# Mutating a nanobody against an Enterococcus TfoX domain protein

The target is a TfoX C-terminal domain-containing protein from Enterococcus.

Target sequence: MDFEGVPGIGPVTVEKLRKVGITSLEELEEIGSMNAFLMVREMVDKGACLSFLYGLEGAVQKKRSKELSISTKEKLRRFVQSLNQEQ

Starting nanobody, numbered sequentially rather than by an antibody scheme: QVQLVESGGGVVQTGDSLMLSCTVSGHISSKEWVGWFRQTPRKQREFVAAIFWSSDRTIYGNSVKGRFTVSRDNAKNMVYLRMNSLKPEDTAVYFCAVNDPSSGTVIGAGDYAYWGQGTQVTVSS

The two are predicted to dock like this:
């Protein structure tokens, strides 16, 4: 019920997820990569960047971040861009 | 299938607190979020806060962090927004909504399938 064996999620990412109450892949899948990114960026790491979000989405899809589709990466990039414009 | 009714709006002074309620008629699934948005006449709906229906997981908009708290009462099918330290900039029509779980996030108005009609909050300086 933890992040054991999840590609694209290393110890630093696991720690940040734990700090926002996300302690398993099942919880990450339930919340979704974009919502988890918002929580981490708000509460733990205001410098969280697009590559961090790619790692989270990769974990949800059971892929490394470089294996994400072009359409997925574009969706995530637009999402992060919209957040940066609201600063 | 799902209907939402906001209540608790009104006219208050800068610095006051106010609590809005959202009554949900119908079923909210364990995978859905209930969100609050607000809108002024010249702007699109702004994300305020959201709460996951099956747990106390919350997300807040930057303009309201530390001042607003969203909470839920599943037994009563209600969600609340407590607004503290109100400012004139918080003046808006406030809407509650239930998200479409397939949308992938909860901060965009387009992520929400069902909407209430809104309640006016006016903060006097």
């Amino acid at each position: 019920m933890d992040f054991e064996g999840v590609p694209g999620i290393g110890p630093v990412t696991v720690e940040k997820l734990r700090k926002v109450g996300i302690t398993s892949l099942e919880e990450l899948e339930e919340i979704g990569s974009m919502n988890a990114f918002l929580m981490v960026r708000e509460m733990v790491d205001k410098g969280a960047c697009l590559s961090f979000l790619y790692g989270l989405e990769g974990a949800v899809q059971k892929k490394r971040s470089k294996e994400l589709s072009i359409s997925t990466k574009e969706k995530l990039r637009r999402f992060v861009q919209s957040l940066n414009q609201e600063q | 299938q799902v209907q939402l009714v906001e209540s608790g709006g009104g006219v208050v002074q800068t610095g006051d607190s106010l609590m809005l309620s959202c009554t949900v008629s119908g079923h909210i699934s364990s995978k859905e979020w209930v969100g609050w948005f607000r809108q002024t006449p010249r702007k699109q709906r702004e994300f305020v806060a959201a709460i996951f229906w099956s747990s106390d997981r919350t997300i807040y908009g930057n303009s309201v962090k530390g001042r607003f708290t969203v909470s839920r009462d599943n037994a009563k099918n209600m969600v609340y927004l407590r607004m503290n330290s109100l400012k004139p900039e918080d003046t808006a029509v406030y809407f509650c909504a239930v998200n479409d779980p397939s949308s992938g996030t909860v901060i965009g108005a387009g992520d929400y399938a069902y909407w209430g009609q809104g309640t006016q909050v006016t903060v006097s300086s």

Every structure and outcome here is a computed prediction, and no binding has been measured.

## W33R and R57A

What happens when the nanobody's Trp33 in CDR1 becomes arginine and its Arg57 in CDR2 becomes alanine? Neither has contacts to go by, since the starting design cannot be placed reliably on the target.

Predicted binding is reduced, so the starting design remains the baseline, the best so far on which each mutant is built. The mutant is not reliably placed either, which leaves the cause open.

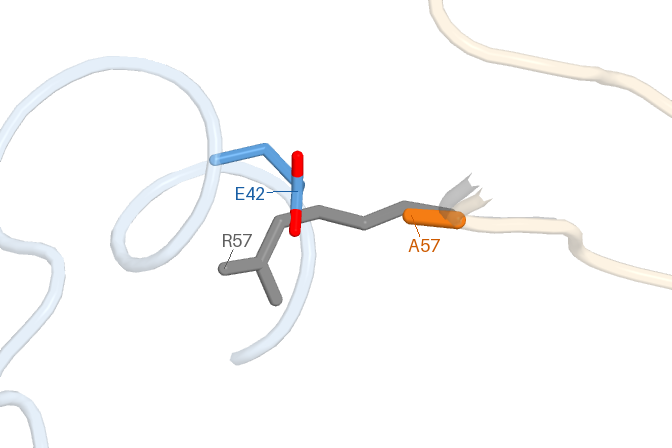
R57A near target Glu42, with the old binder laid onto the new pose; the old side chain is gray, the new one orange and the target blue. Only one of the repeated predictions is pictured each time, with dashes for its possible hydrogen bonds; the text goes by what most predictions agree on, which may be fewer bonds.

## S30R, S103Q and I107M

Do long, flexible side chains help, with arginine for Ser30 in CDR1, and glutamine for Ser103 and methionine for Ile107 in CDR3?

Computed binding goes down. These side chains can reach farther, but the nanobody finds no settled position, and the mutations are dropped.

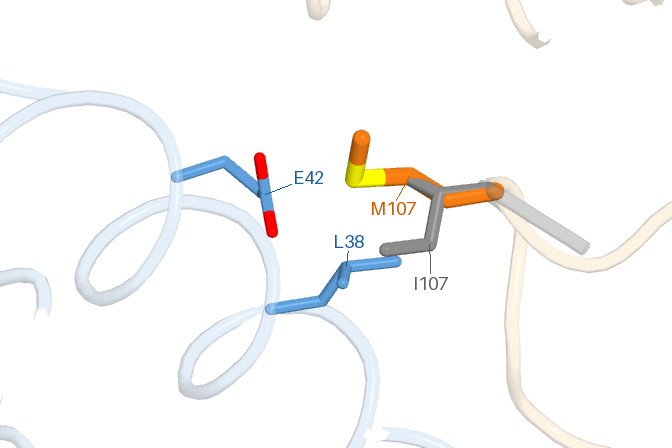
I107M near target Leu38 and Glu42, with the old binder laid onto the new pose.

## G104F and I107V

What if CDR3 gains a phenylalanine ring at Gly104 while Ile107 shrinks to valine?

The pair is computed to be unfavorable. Replacing glycine restricts the shapes a loop can take, though without a trustworthy complex that is only a possible reason.

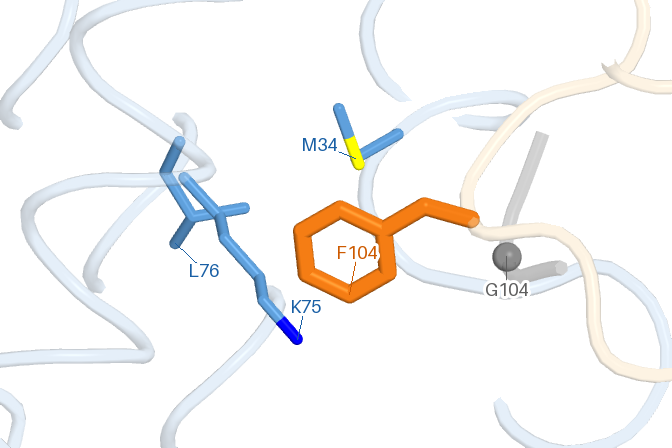
G104F with target Met34, Lys75 and Leu76.

## F52L

How does the nanobody fare when Phe52 in CDR2 becomes leucine, still hydrophobic but no longer aromatic?

It is less likely to bind, by the model, and Phe52 stays. This lone mutation suggests that a flat ring suits the position better than a branched chain, although there are no dependable contacts to show why.

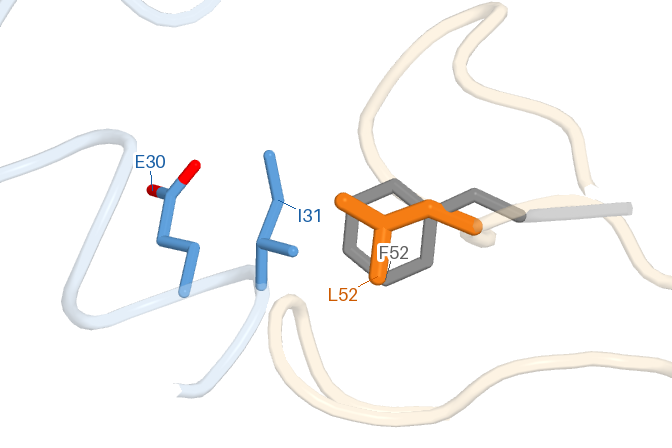
F52L with target Glu30 and Ile31.

## F52N, S54Y and R57Y

Suppose CDR2 trades Phe52 for a small polar asparagine, and both Ser54 and Arg57 for tyrosine. Does relocating its aromatic surface pay?

Predicted binding falls below the baseline. The nanobody's placement stays uncertain, and the loss cannot be assigned to any one mutation.

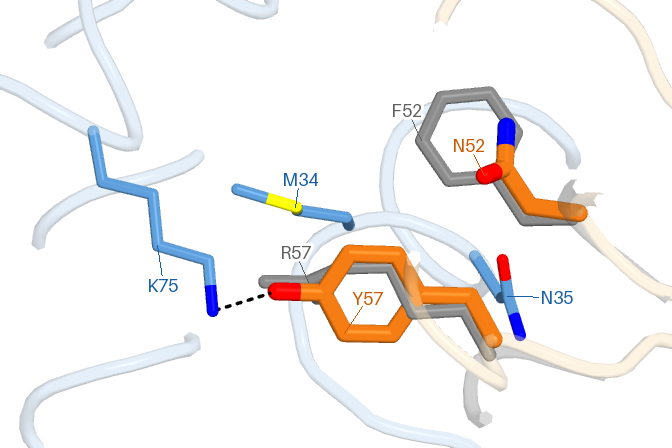
R57Y and F52N with target Met34, Asn35 and Lys75, the old binder laid onto the new pose.

## S30R, I59V and I107T

What comes of putting arginine at Ser30 while trimming Ile59 in CDR2 to valine and Ile107 in CDR3 to threonine?

The combination is computed to be unfavorable. It adds positive charge and removes hydrophobic surface, but no clear interface emerges to show which matters.

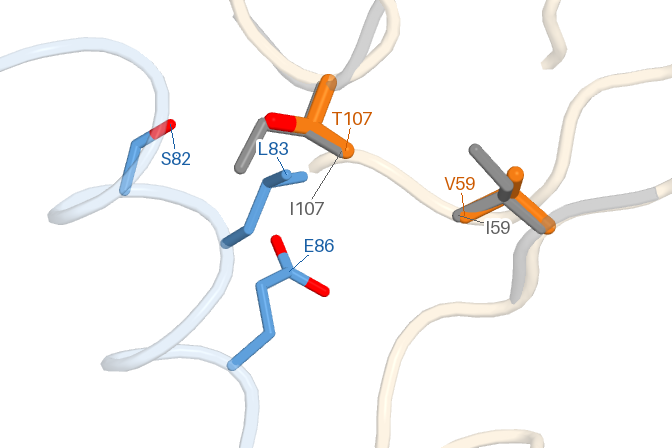
I59V and I107T with target Ser82, Leu83 and Glu86, the old binder laid onto the new pose.

## F52V, T58A and G104A

Are small nonpolar residues useful, with valine for Phe52 and alanine for both Thr58 in CDR2 and Gly104 in CDR3?

By the model, this mutant is less likely to bind. Losing the ring at position 52 may again contribute, though the complex is too uncertain to tell.

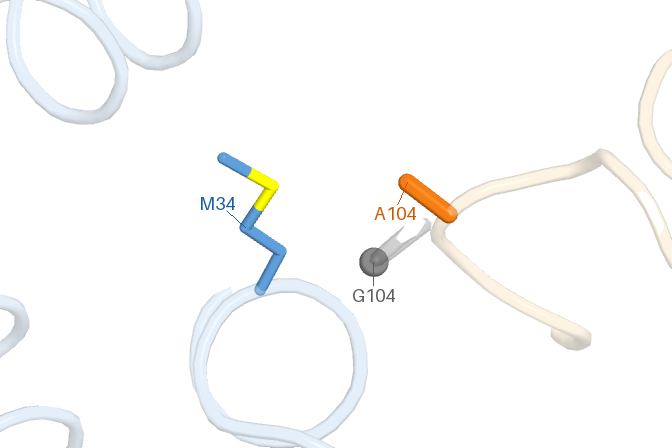
G104A with target Met34.

## S103Y and T105W

Would CDR3 benefit from large aromatics, with tyrosine replacing Ser103 and tryptophan replacing Thr105?

Computed binding drops. Big rings can bury much surface when they meet a matching hollow, but this mutant settles on no definite site.

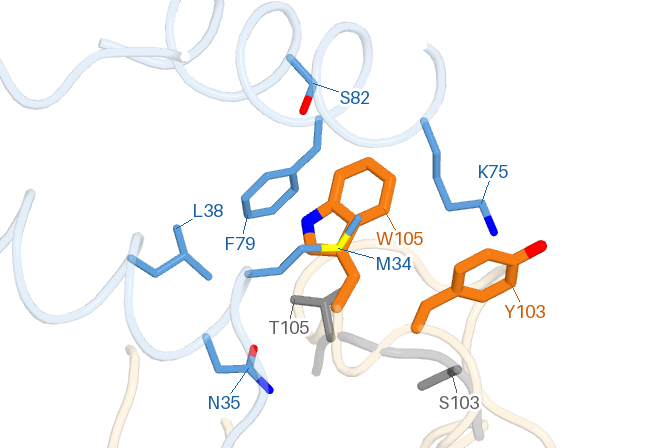
T105W and S103Y with target Met34, Asn35, Leu38, Lys75, Phe79 and Ser82.

## F52R and V106F

What if Phe52 in CDR2 becomes a charged arginine while Val106 in CDR3 grows into phenylalanine?

Predicted binding is reduced, with no reliable contacts to explain it. The starting design is still the baseline.

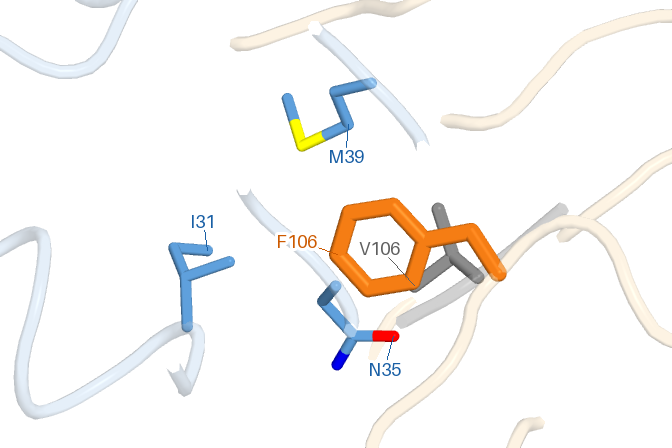
V106F with target Ile31, Asn35 and Met39, the old binder laid onto the new pose.

## F52H, R57K and T105A

How about histidine for Phe52, lysine for Arg57 and alanine for Thr105? The first keeps a ring but makes it polar, the second keeps a positive charge, and the third removes a hydroxyl and some bulk.

The modelled interface improves greatly, and this mutant becomes the baseline. The nanobody now has a defined position. Its His52 hydrogen-bonds to the backbone of target Glu30 and rests against Glu30 and Ile31. Its Lys57 lies along target Gly21, Ile31 and Met39 and hydrogen-bonds to the Gly21 backbone, while its Ala105 touches target Phe79.

Histidine and lysine each combine a packing surface with a hydrogen-bond donor, which plausibly suits a patch of hydrophobic side chains and exposed backbone. The three mutations arrive together, however, so none can take the credit alone.

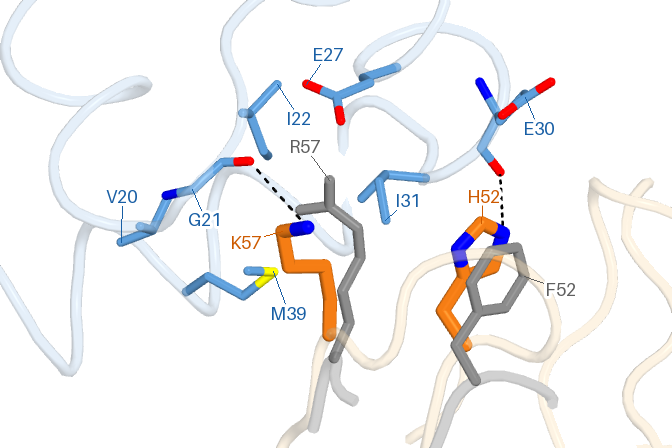
R57K and F52H with target Val20, Gly21, Ile22, Glu27, Glu30, Ile31 and Met39.

## S55H

Ser55 in CDR2 only grazes target Ile31. What does a histidine do in its place?

Predicted binding is improved, and S55H is carried forward. His55 sits against target Glu27 and Ile31 and hydrogen-bonds to Glu30. The ring probably fills space that serine cannot reach, while remaining polar enough for its acidic neighbors.

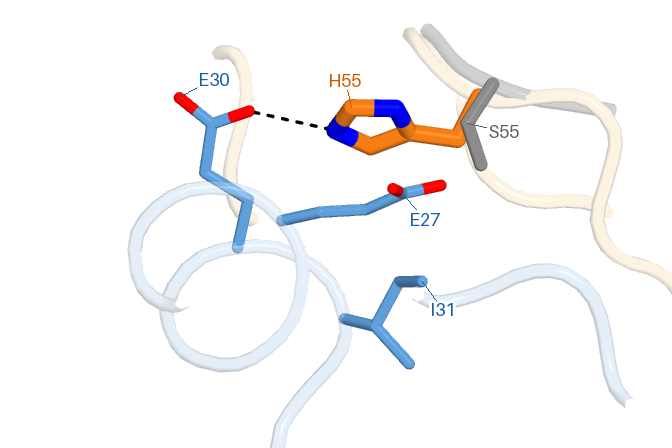
S55H with target Glu27, Glu30 and Ile31.

## K57R and S102G

In this baseline, binder Lys57 forms a salt bridge with target Glu27 alongside its contacts with Gly21, Ile31 and Met39. Ser102 in CDR3 makes a backbone hydrogen bond to target Lys75. Can arginine and glycine stand in for them?

Computed binding goes down sharply, and the nanobody loses its defined position. Arginine keeps the charge, but its broad tip may not fit where lysine's does. Glycine may also loosen CDR3, and the two effects cannot be separated.

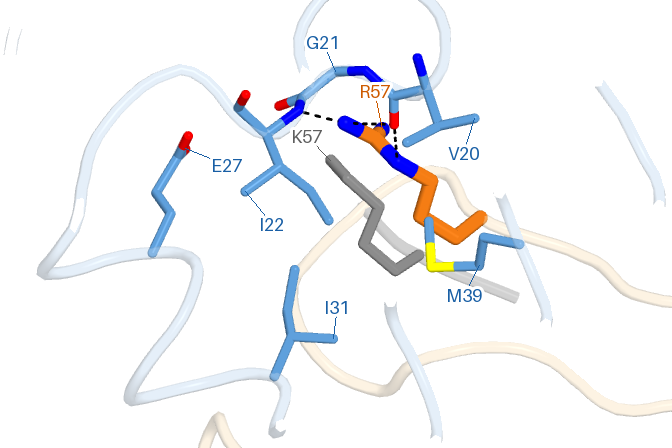
K57R with target Val20, Gly21, Ile22, Glu27, Ile31 and Met39.

## H52R, H55R and S102T

Binder His52 and His55 both hydrogen-bond to target Glu30 and touch Ile31. What if both become arginine, while Ser102, whose backbone bonds to target Lys75, becomes threonine?

The mutant is far less likely to bind, by the model, and no longer has a reliable placement. Positive charge near glutamates is apparently not enough. Compact rings may fit this patch better, though the branched threonine could also disturb CDR3.

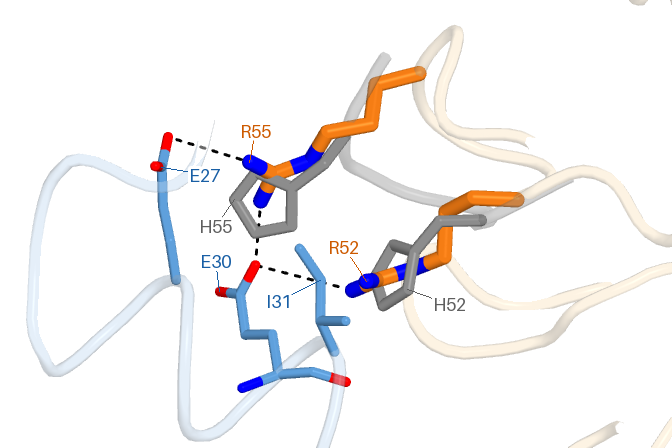
H55R and H52R with target Glu27, Glu30 and Ile31.

## H52N and S103A

Binder His52 bonds to the backbone of target Glu30 and leans on Glu30 and Ile31, while binder Ser103 makes a backbone hydrogen bond to target Lys75. Will asparagine and alanine, respectively, serve as well?

The modelled interface deteriorates greatly, so the baseline stands. Both hydrogen bonds survive, and Asn52 still touches target Ile31. It stops packing against Glu30, a contact that binder His55 picks up. The histidine ring may therefore supply more than a hydrogen bond, but such modest shifts do not fully explain so large a loss.

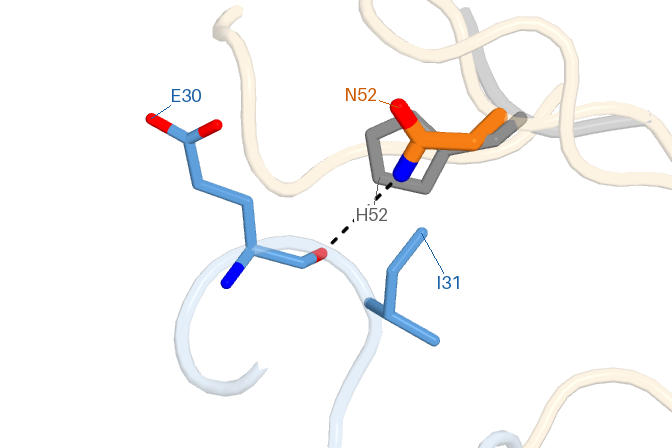
H52N with target Glu30 and Ile31.

## H55L, S103Y and G104L

What follows from leucine at His55, tyrosine at Ser103 and leucine at Gly104? In the baseline, His55 meets target Glu27, Glu30 and Ile31, the Ser103 backbone bonds to target Lys75, and Gly104 just brushes target Met34, Asn35 and Lys75.

Predicted binding is greatly reduced, and the complex becomes uncertain. Leucine at 55 cannot form a side-chain hydrogen bond to target Glu30, and the added bulk in CDR3 may crowd the target. Either could contribute.

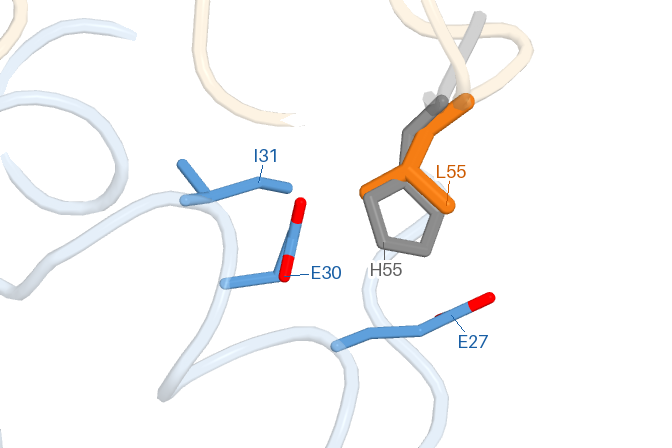
H55L with target Glu27, Glu30 and Ile31.

## D56G and N99M

Neither Asp56 in CDR2 nor Asn99 in CDR3 is in consistent contact with the target. Does it matter if they become glycine and methionine?

Computed binding goes up markedly, and both mutations join the baseline. The new residues make no lasting contact either, but the interface shifts elsewhere. Framework Lys65 now packs against target Glu42, and CDR3 Pro101 against target Ile31 and Gly32. Meanwhile, binder Ala105 and Val106 lose their packing against target Met34 and Asn35, respectively.

The benefit is presumably indirect. Glycine may ease the CDR2 turn and removes a negative charge from a loop facing glutamates, while methionine may support the shape of CDR3. Their separate shares are unknown.

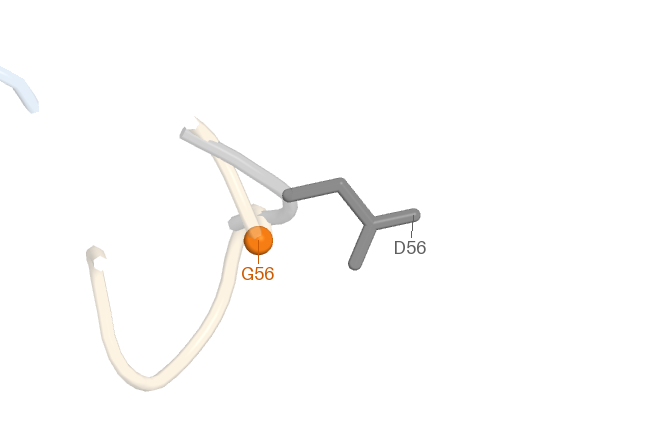
D56G, with no target residue close enough to be drawn.

## H55F and V106Y

Binder His55 now touches target Glu27 and hydrogen-bonds to Glu30, and binder Val106 makes a backbone hydrogen bond to target Asn35. How do phenylalanine at 55 and tyrosine at 106 compare?

They are computed to be strongly unfavorable, leaving the nanobody without a dependable position. Phenylalanine keeps a ring but lacks histidine's nitrogens, consistent with a need for polarity beside target Glu30. Tyrosine may also be too large for the space around position 106.

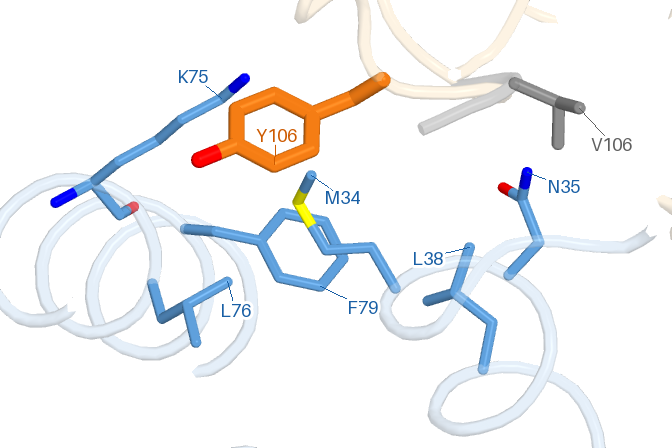
V106Y with target Met34, Asn35, Leu38, Lys75, Leu76 and Phe79, the mutant laid onto the earlier design's pose.

## S103L

Ser103 in CDR3 holds target Lys75 through a backbone hydrogen bond. What changes when its side chain becomes leucine?

Predicted binding is essentially unchanged, and the baseline keeps serine. Leu103 retains the bond and adds packing against target Glu57 and Thr72. Binder Ala105 regains target Met34, and binder Asp111 forms a salt bridge with target Lys75. In exchange, binder Lys65 stops packing against target Glu42, and binder Ser102 loses its bond to target Lys75. The gains and losses appear to cancel.

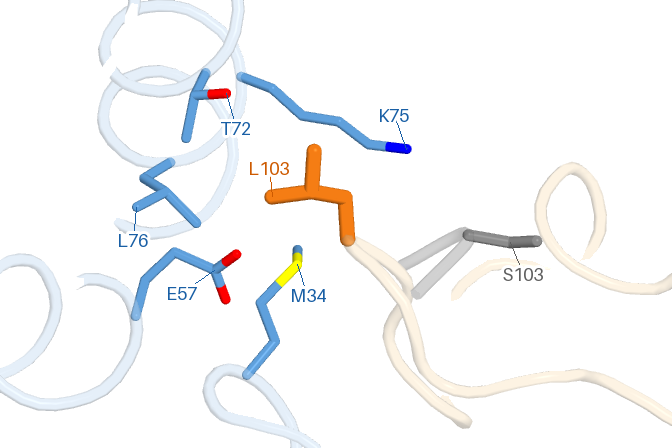
S103L with target Met34, Glu57, Thr72, Lys75 and Leu76, the old binder laid onto the new pose.

## The design with F52H, S55H, D56G, R57K, N99M and T105A

The best design overall carries these six mutations. Its interface is confidently predicted, and by the model it is far more likely to bind than the starting nanobody.

Final sequence: QVQLVESGGGVVQTGDSLMLSCTVSGHISSKEWVGWFRQTPRKQREFVAAIHWSHGKTIYGNSVKGRFTVSRDNAKNMVYLRMNSLKPEDTAVYFCAVMDPSSGAVIGAGDYAYWGQGTQVTVSS

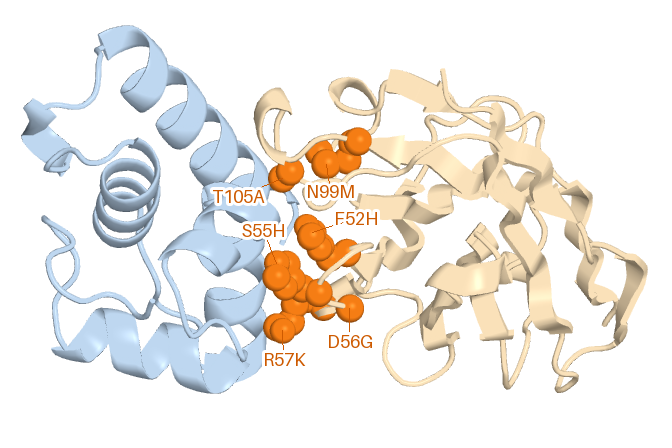
The whole final complex, with the target pale blue, the binder pale orange and the side chains that differ from the start as orange spheres.

## What the predictions favor against this target

Around target Ile31 and its acidic neighbors Glu27 and Glu30, the predictions favor side chains that both pack and hydrogen-bond. CDR2 supplies His52, His55 and Lys57, with the lysine also pairing with target Glu27. Of these, only His55 has its benefit shown in isolation. In CDR1, Ser30 and Lys31 meet target Glu30, and Trp33 bonds to the backbone of target Ile31 while lying against Ile31 and Asn35.

Nonpolar residues of modest size cover the adjoining surface: binder Ile59 on target Asn35, Leu38 and Met39, Pro101 on target Ile31 and Gly32, Ala105 on target Phe79, and Ile107 on target Leu38 and Phe79. CDR3 also uses its backbone, with Ser102 and Ser103 bonding to target Lys75 and Val106 to target Asn35. Framework Lys65 adds a salt bridge to target Glu42, and binder Gly56 and Met99 are favored as a pair despite lacking steady contacts.

The predictions argue against swapping the binder's histidines or Lys57 for arginine, shrinking His52 to asparagine, making position 55 purely hydrophobic, or putting bulky side chains at 104 to 106, although each warning comes from combined mutations. Position 103 tolerates leucine without a predicted gain. Overall, the model prefers polar rings and a lysine at the acidic patch, with a compact CDR3 whose backbone can reach the target.